Designing an antibody against a protein adenylyltransferase

An exposed leucine stands where a loop of this protein adenylyltransferase turns into a helix, and both chains of the starting antibody Fv reach toward it. The helix continues with a mix of hydrophobic, polar and acidic side chains, and the site extends over a short strand to a second helical stretch. Everything said here about binding comes from a computed assessment of a predicted structure, with nothing measured.

Target: MITLQEIINTIRKLKDEIKKKYKVTSIGVFGSYIRAEQKEDSDIDILVDFADGADLIDLIELENFLIERLNFKVDVVPKRALREEFKDAILREVAYI

Starting Fv: VH: QVQLQESGPGLVKPSETLSLTCTVSGFPVSRNIWHWVRQAPGKGLEWLGVIVYDQKTKYNTPFTSRLTISVDTSKNQFSLKLSSVTAADTAVYYCARSRISYLDHWGQGTLVTVSS VL: EIVLTQSPDFQSVTPKEKVTITCRASQSVRTNLHWYQQKPDQSPKLLIKHGRFLESGIPSRFSGSGSGTDFTLTINSLEAEDAATYYCQQSRNALFTFGQGTKLEIK

Predicted structure:
Amino acid sequence: MITLQEIINTIRKLKDEIKKKYKVTSIGVFGSYIRAEQKEDSDIDILVDFADGADLIDLIELENFLIERLNFKVDVVPKRALREEFKDAILREVAYI
Amino acid sequence: QVQLQESGPGLVKPSETLSLTCTVSGFPVSRNIWHWVRQAPGKGLEWLGVIVYDQKTKYNTPFTSRLTISVDTSKNQFSLKLSSVTAADTAVYYCARSRISYLDHWGQGTLVTVSS
Amino acid sequence: EIVLTQSPDFQSVTPKEKVTITCRASQSVRTNLHWYQQKPDQSPKLLIKHGRFLESGIPSRFSGSGSGTDFTLTINSLEAEDAATYYCQQSRNALFTFGQGTKLEIK
Repeated sequence: MITLQEIINTIRKLKDEIKKKYKVTSIGVFGSYIRAEQKEDSDIDILVDFADGADLIDLIELENFLIERLNFKVDVVPKRALREEFKDAILREVAYI
Repeated sequence: QVQLQESGPGLVKPSETLSLTCTVSGFPVSRNIWHWVRQAPGKGLEWLGVIVYDQKTKYNTPFTSRLTISVDTSKNQFSLKLSSVTAADTAVYYCARSRISYLDHWGQGTLVTVSS
Repeated sequence: EIVLTQSPDFQSVTPKEKVTITCRASQSVRTNLHWYQQKPDQSPKLLIKHGRFLESGIPSRFSGSGSGTDFTLTINSLEAEDAATYYCQQSRNALFTFGQGTKLEIK
């Protein structure tokens, strides 16, 4: 099972490439891994904000990139896709990288 | 708790426009990625197109001249219009949501028959 | 267009057997290949995402493997309820495509 620190370290090393290649303005970890509630089958929840002009291909490519580099289940969630009733809680817990 | 329900006429005359609506509950239509997929009787699944945030669309190549996908945020719906239909467009039509790459929620499907 | 070719088109199977279904892409889709199950008169249901990750609520007898052009869906001990048609779908680009389907029936 991958650890939160491993996730953060891996993404931190890749951050400049992620921002340049996929039009990302911010990236962070949230969900069960931040709350230390993750199980063997838990997805790594990654919150991402995108620059204007990002499209579906940017989302697909980013998710695939993260799955390949972490070799683990990754769920990329755009900030604009957050449900309003959960948004404040997620933004308070997110660990930006 | 995302739920999708297709609605629209079950019978459409040739050369007319097939028009379907997907009603979304449990999540704002403006904050997700929505697809239309169809399945002719006894055949496989055929992807038609997608509408993404800010109403950008992408259509499968054979449908680019006939297909329109749009969103109505006030009704929390997205829609399909397929113009100039023929009997080959007879199918069960599904609306679906993607978690970016894969379709994790599907409507029940609605049969549309194209016949005189 | 990325064409997905499934094999076999149809298979008659016995409960408790190991069943293998393949999907071959006309060009590399890396890991952007997903599997669905469709029972008669039902909507498709997601089984496997990104070639290998089991969707929540799907029994562990289902597994997926592969990358690039060759992908496999495996049912390790078939149950009668697994009689269905199975589809692969690629998302390598924004033009999604499905395989033609593989129908499994119980002997």

Binder residues are marked HC for the heavy chain or LC for the light chain. Unmarked residues, such as that leucine, L56, belong to the target. Numbering runs sequentially along each chain and follows no antibody scheme. Each candidate is built on the running best, initially the starting Fv, and compared with it.

The first candidate, HC K58Y in CDR-H2, gives a predicted gain. The lysine has no settled partner, whereas the tyrosine lies against L56 and hydrogen-bonds to its backbone. A ring tipped with a hydroxyl plausibly suits a spot that offers both a greasy side chain and an accessible main chain. This becomes the running best.

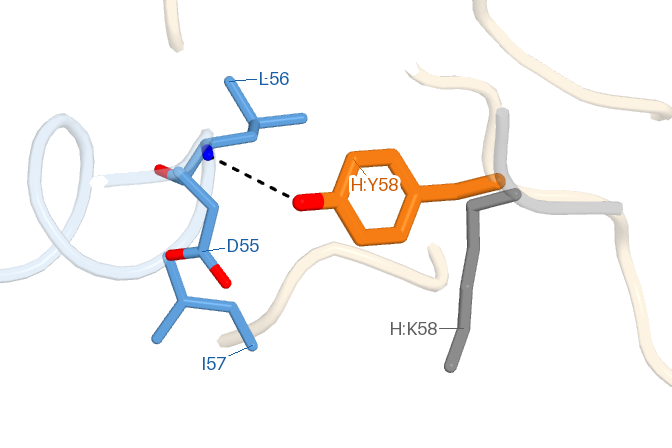
HC K58Y beside D55, L56 and I57, with the old side chain in gray, the new one in orange and target residues in blue. Throughout, dashed lines are the polar contacts of just the one model drawn; some don't hold up in repeat predictions, and the text doesn't count them.

Combining HC Y53N with HC Y58F brings a predicted loss. In CDR-H2, HC Y53 covers P78, R80 and A81, while asparagine reaches only R80. HC F58 rests on D55 and L56 but lacks the hydroxyl for the backbone hydrogen bond. Either the reduced coverage or the missing bond could be responsible.

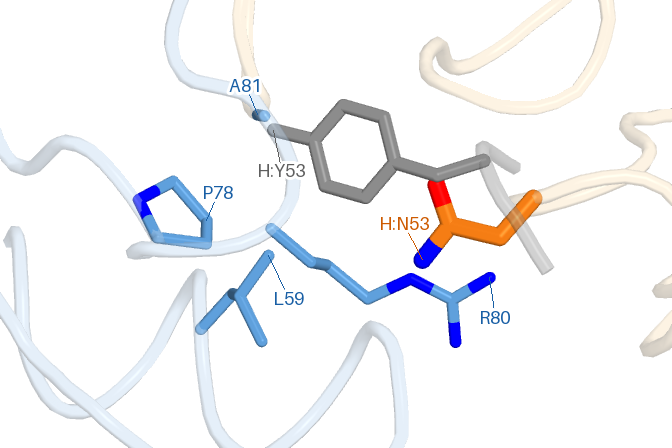
HC Y53N with L59, P78, R80 and A81.

For HC R99K with LC F53E, the predicted loss is large. The lysine in CDR-H3 preserves the salt bridge to D75 on the strand. In CDR-L2, however, a ring lying across I67, F72 and K73 gives way to a glutamate that keeps only K73 and sits near the acidic D43. Lost packing and charge repulsion are likely causes, though neither mutation is tested alone.

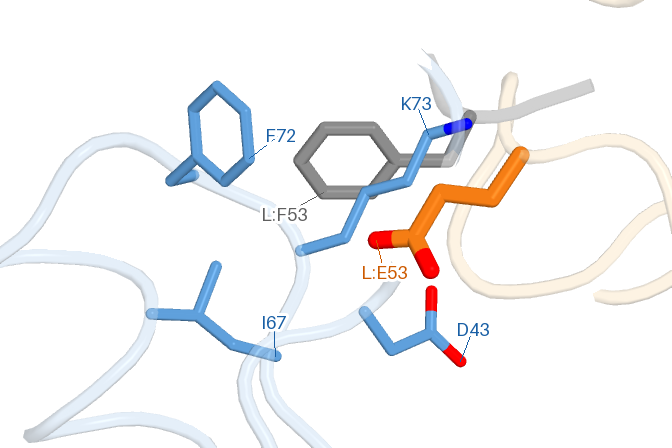
LC F53E among D43, I67, F72 and K73.

LC N32L, in CDR-L1, produces a large predicted gain. Asparagine touches only N64, while leucine also reaches I60, one helical turn away. Covering this hydrophobic surface appears to outweigh what is given up elsewhere, including a hydrogen bond from HC S101 to E63. The mutation joins HC K58Y in the running best.

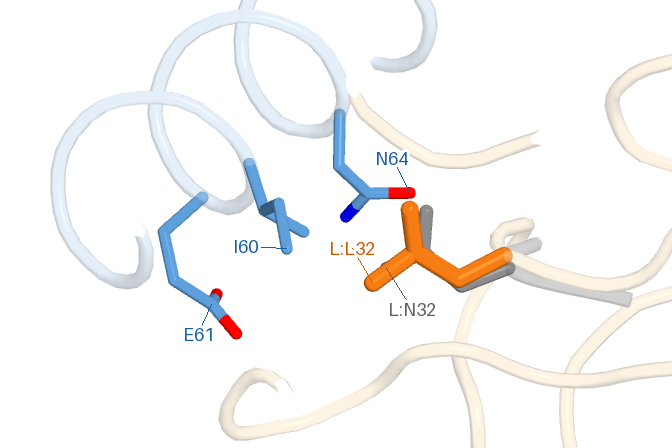
LC N32L next to I60, E61 and N64.

HC Y53L leads to a predicted loss. Leucine meets R80 and A81 just as tyrosine does in the running best, so the contacts at this position offer no clear explanation.

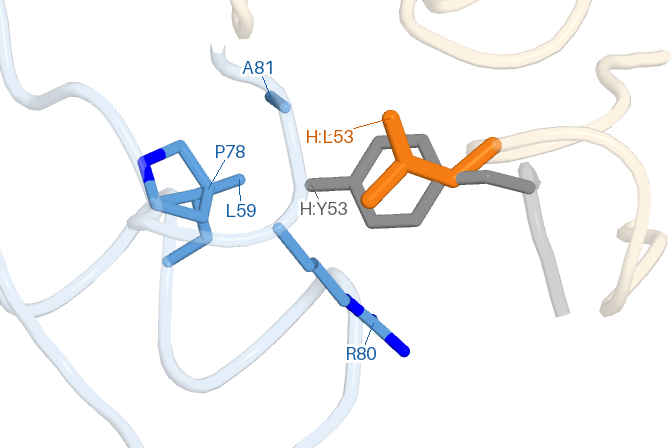
HC Y53L near L59, P78, R80 and A81.

With LC R52Y in CDR-L2 comes a large predicted loss. Arginine hydrogen-bonds to N71, in the loop after the main helix, and tyrosine finds no lasting contact, perhaps because its rigid ring cannot follow the same path. Across the interface, the salt bridge from HC K56 to D55 and the bond from HC Y58 to the L56 backbone also disappear.

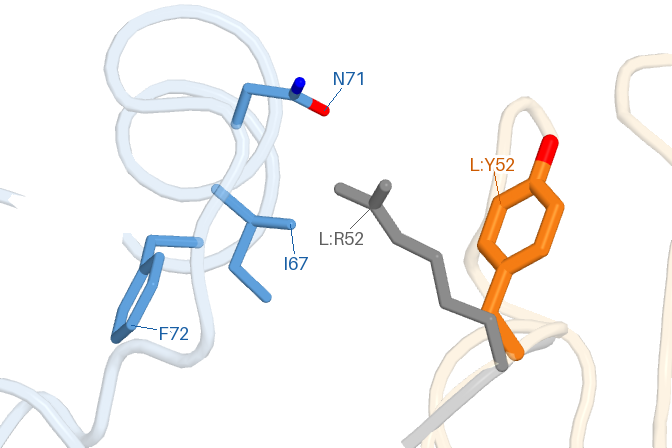
LC R52Y with I67, N71 and F72.

Pairing HC R31H with LC A94V results in a large predicted loss. The CDR-H1 arginine forms a salt bridge with E84 and hydrogen-bonds to the backbone of R80 and L82. Histidine, shorter and mostly neutral, merely leans on A81. In CDR-L3, valine adds I57 to alanine's contact with L56. The lost arginine network is the more obvious suspect, but crowding by valine cannot be excluded.

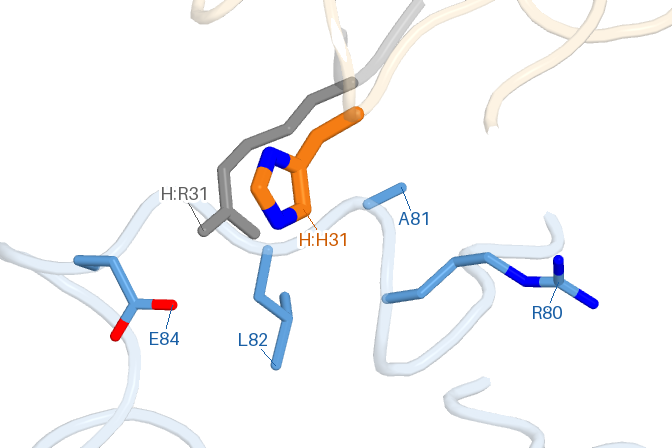
HC R31H beside R80, A81, L82 and E84.

The CDR-H3 mutation HC S101G shows a large predicted loss. Serine only grazes I60 and E63, and glycine holds no contact, a difference that hardly explains the result. Glycine may loosen the loop and shift the fit, which would be consistent with HC K56 and HC Y58 again losing their polar links to D55 and L56.

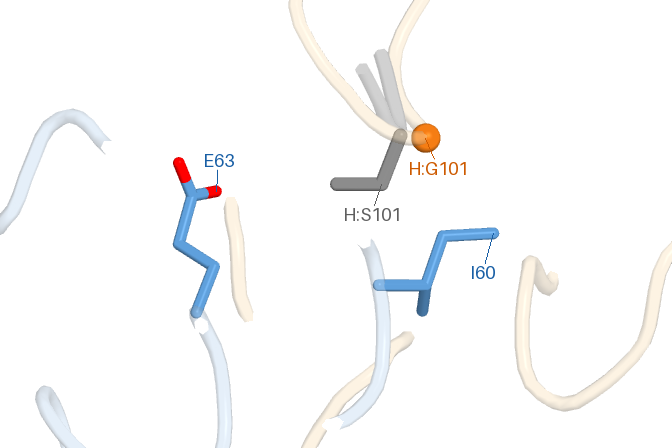
HC S101G near I60 and E63.

HC I33L and LC T31H together yield a predicted loss. In CDR-H1, leucine settles against L56, which isoleucine only brushes. In CDR-L1, histidine keeps the backbone hydrogen bond to N64 and reaches E68, but gives up threonine's side-chain bond to N64. That bond may matter more than the added packing, although the two mutations cannot be separated.

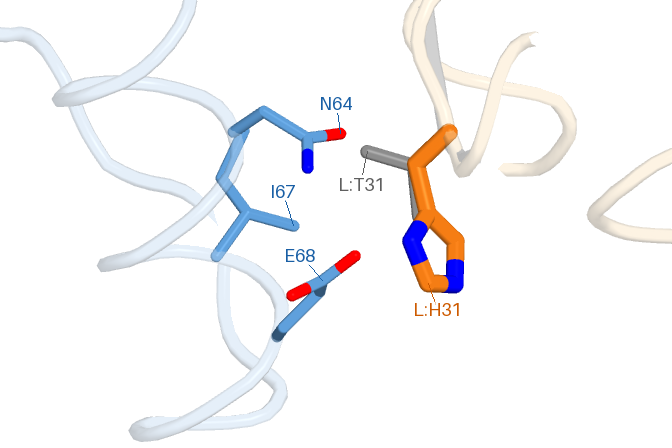
LC T31H alongside N64, I67 and E68.

HC V52D together with HC Y53L gives a predicted gain. Aspartate stays against L56 as valine does, and leucine now touches P78 as well as R80 and A81. Nearby, HC D54 gains a salt bridge to R80 and HC V50 meets L56, although HC Y58 loses its hydrogen bond. Since HC Y53L alone is a predicted loss on the same background, the aspartate makes the difference here, possibly by repositioning CDR-H2. Both mutations enter the running best.

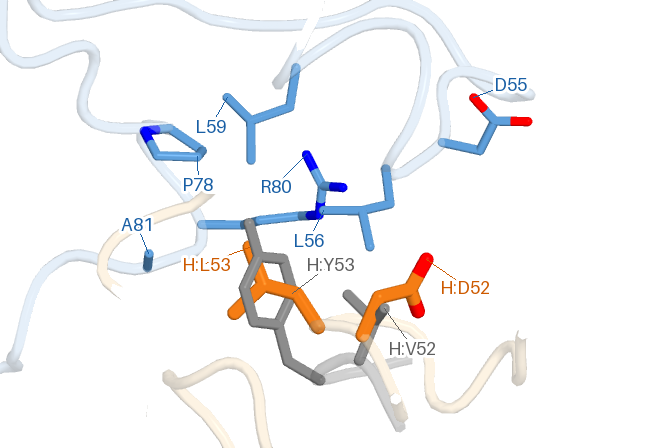
HC V52D and HC Y53L with D55, L56, P78, R80 and A81.

LC N93W, in CDR-L3, leaves the prediction essentially unchanged. Tryptophan lies against I57 and E61, which asparagine only skims, but LC F96 loses touch with I60. The effects may cancel, and the mutation is not kept.

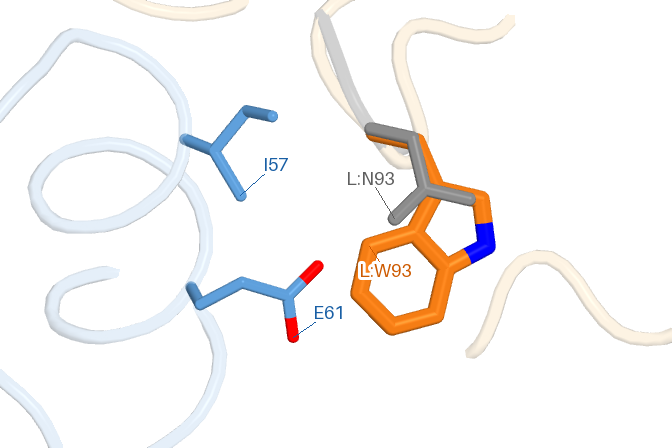
LC N93W next to I57 and E61.

The candidate carrying HC D52T and HC L53S suffers a large predicted loss. Threonine still meets L56, but serine leaves P78 and A81 and scarcely reaches R80. HC V50 also parts from L56, and HC Y58 from I57. Serine is probably too small for this patch, and removing the aspartate may add to the cost.

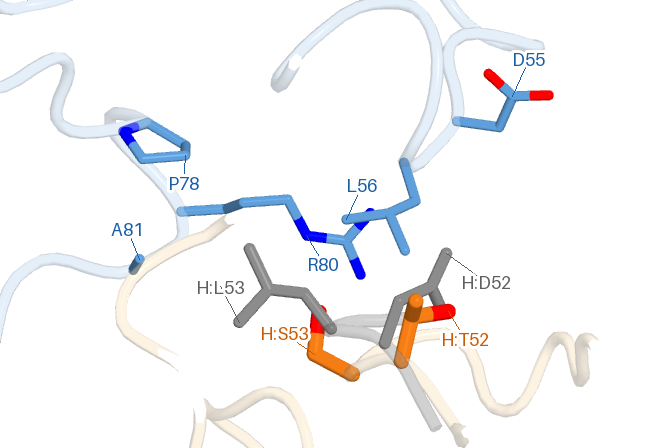
HC D52T and HC L53S near D55, L56, P78, R80 and A81.

HC I100G comes out about level in predicted binding. This CDR-H3 isoleucine sits on L59, I60 and V76, while glycine makes only glancing contact with the helix. HC S101 moves against I60 and may partly compensate, but the contacts do not fully explain the tolerance. The running best keeps its isoleucine.

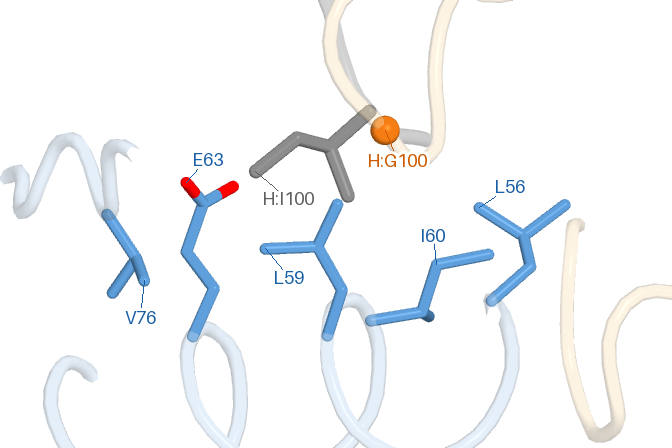
HC I100G among L56, L59, I60, E63 and V76.

HC R99G makes no appreciable predicted difference. Arginine forms salt bridges with E63 and D75 and hydrogen-bonds to the V76 backbone, and glycine does none of this. Such charged contacts may barely repay the cost of stripping water from the partners. The mutation is not carried forward.

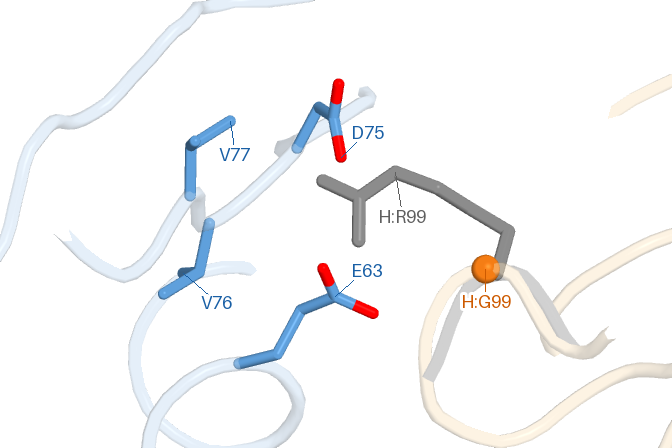
HC R99G with E63, D75, V76 and V77.

With LC L32I, predicted binding holds steady. Isoleucine covers I60 and N64 as leucine does, suggesting that hydrophobic bulk matters more here than branching. The leucine stays.

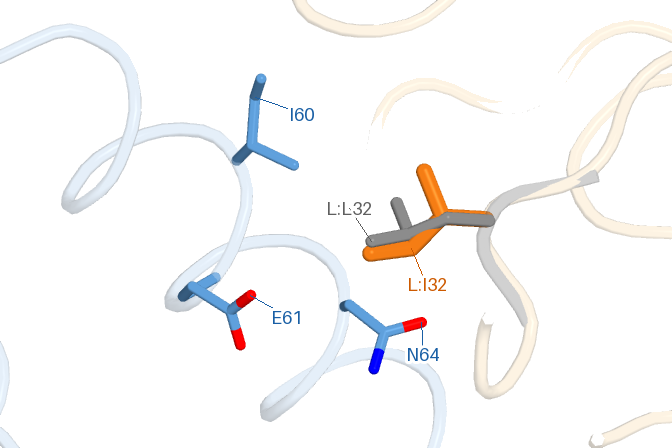
LC L32I beside I60, E61 and N64.

The best design overall carries HC V52D, HC Y53L, HC K58Y and LC N32L. It shows a large predicted gain over the starting Fv, and its interface is modelled with confidence.

Final Fv: VH: QVQLQESGPGLVKPSETLSLTCTVSGFPVSRNIWHWVRQAPGKGLEWLGVIDLDQKTYYNTPFTSRLTISVDTSKNQFSLKLSSVTAADTAVYYCARSRISYLDHWGQGTLVTVSS VL: EIVLTQSPDFQSVTPKEKVTITCRASQSVRTLLHWYQQKPDQSPKLLIKHGRFLESGIPSRFSGSGSGTDFTLTINSLEAEDAATYYCQQSRNALFTFGQGTKLEIK

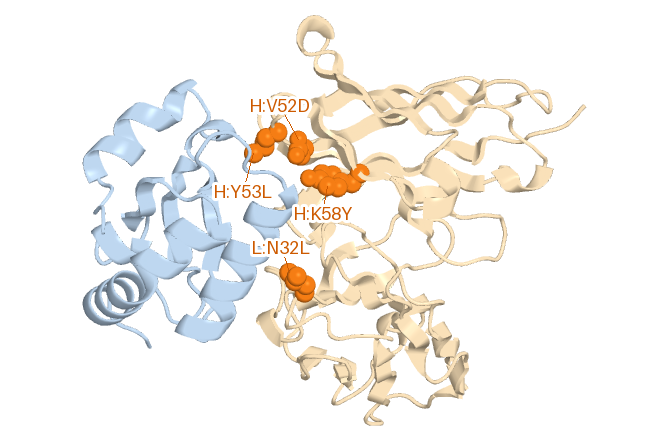
The whole final complex, with the target in pale blue, the binder in pale orange and the side chains that differ from the start as orange spheres.

The predictions favor a binder that covers the hydrophobic face of the main helix, with tyrosine at HC 58 against L56 and leucine or isoleucine at LC 32 against I60. Over P78, R80 and A81 they prefer a substantial side chain at HC 53. Tyrosine serves, and leucine does better only when accompanied by aspartate at HC 52.

Around this core, they favor keeping arginine at LC 52 for N71 and serine at HC 101. Paired mutations suggest, less firmly, keeping arginine at HC 31 for E84, threonine at LC 31 for N64 and phenylalanine at LC 53 for I67 and F72. HC 99 and HC 100 each tolerate glycine despite their contacts, and tryptophan at LC 93 adds no clear benefit. The predictions argue against a small polar residue at HC 53, an acid at LC 53 near D43, tyrosine at LC 52 and glycine at HC 101.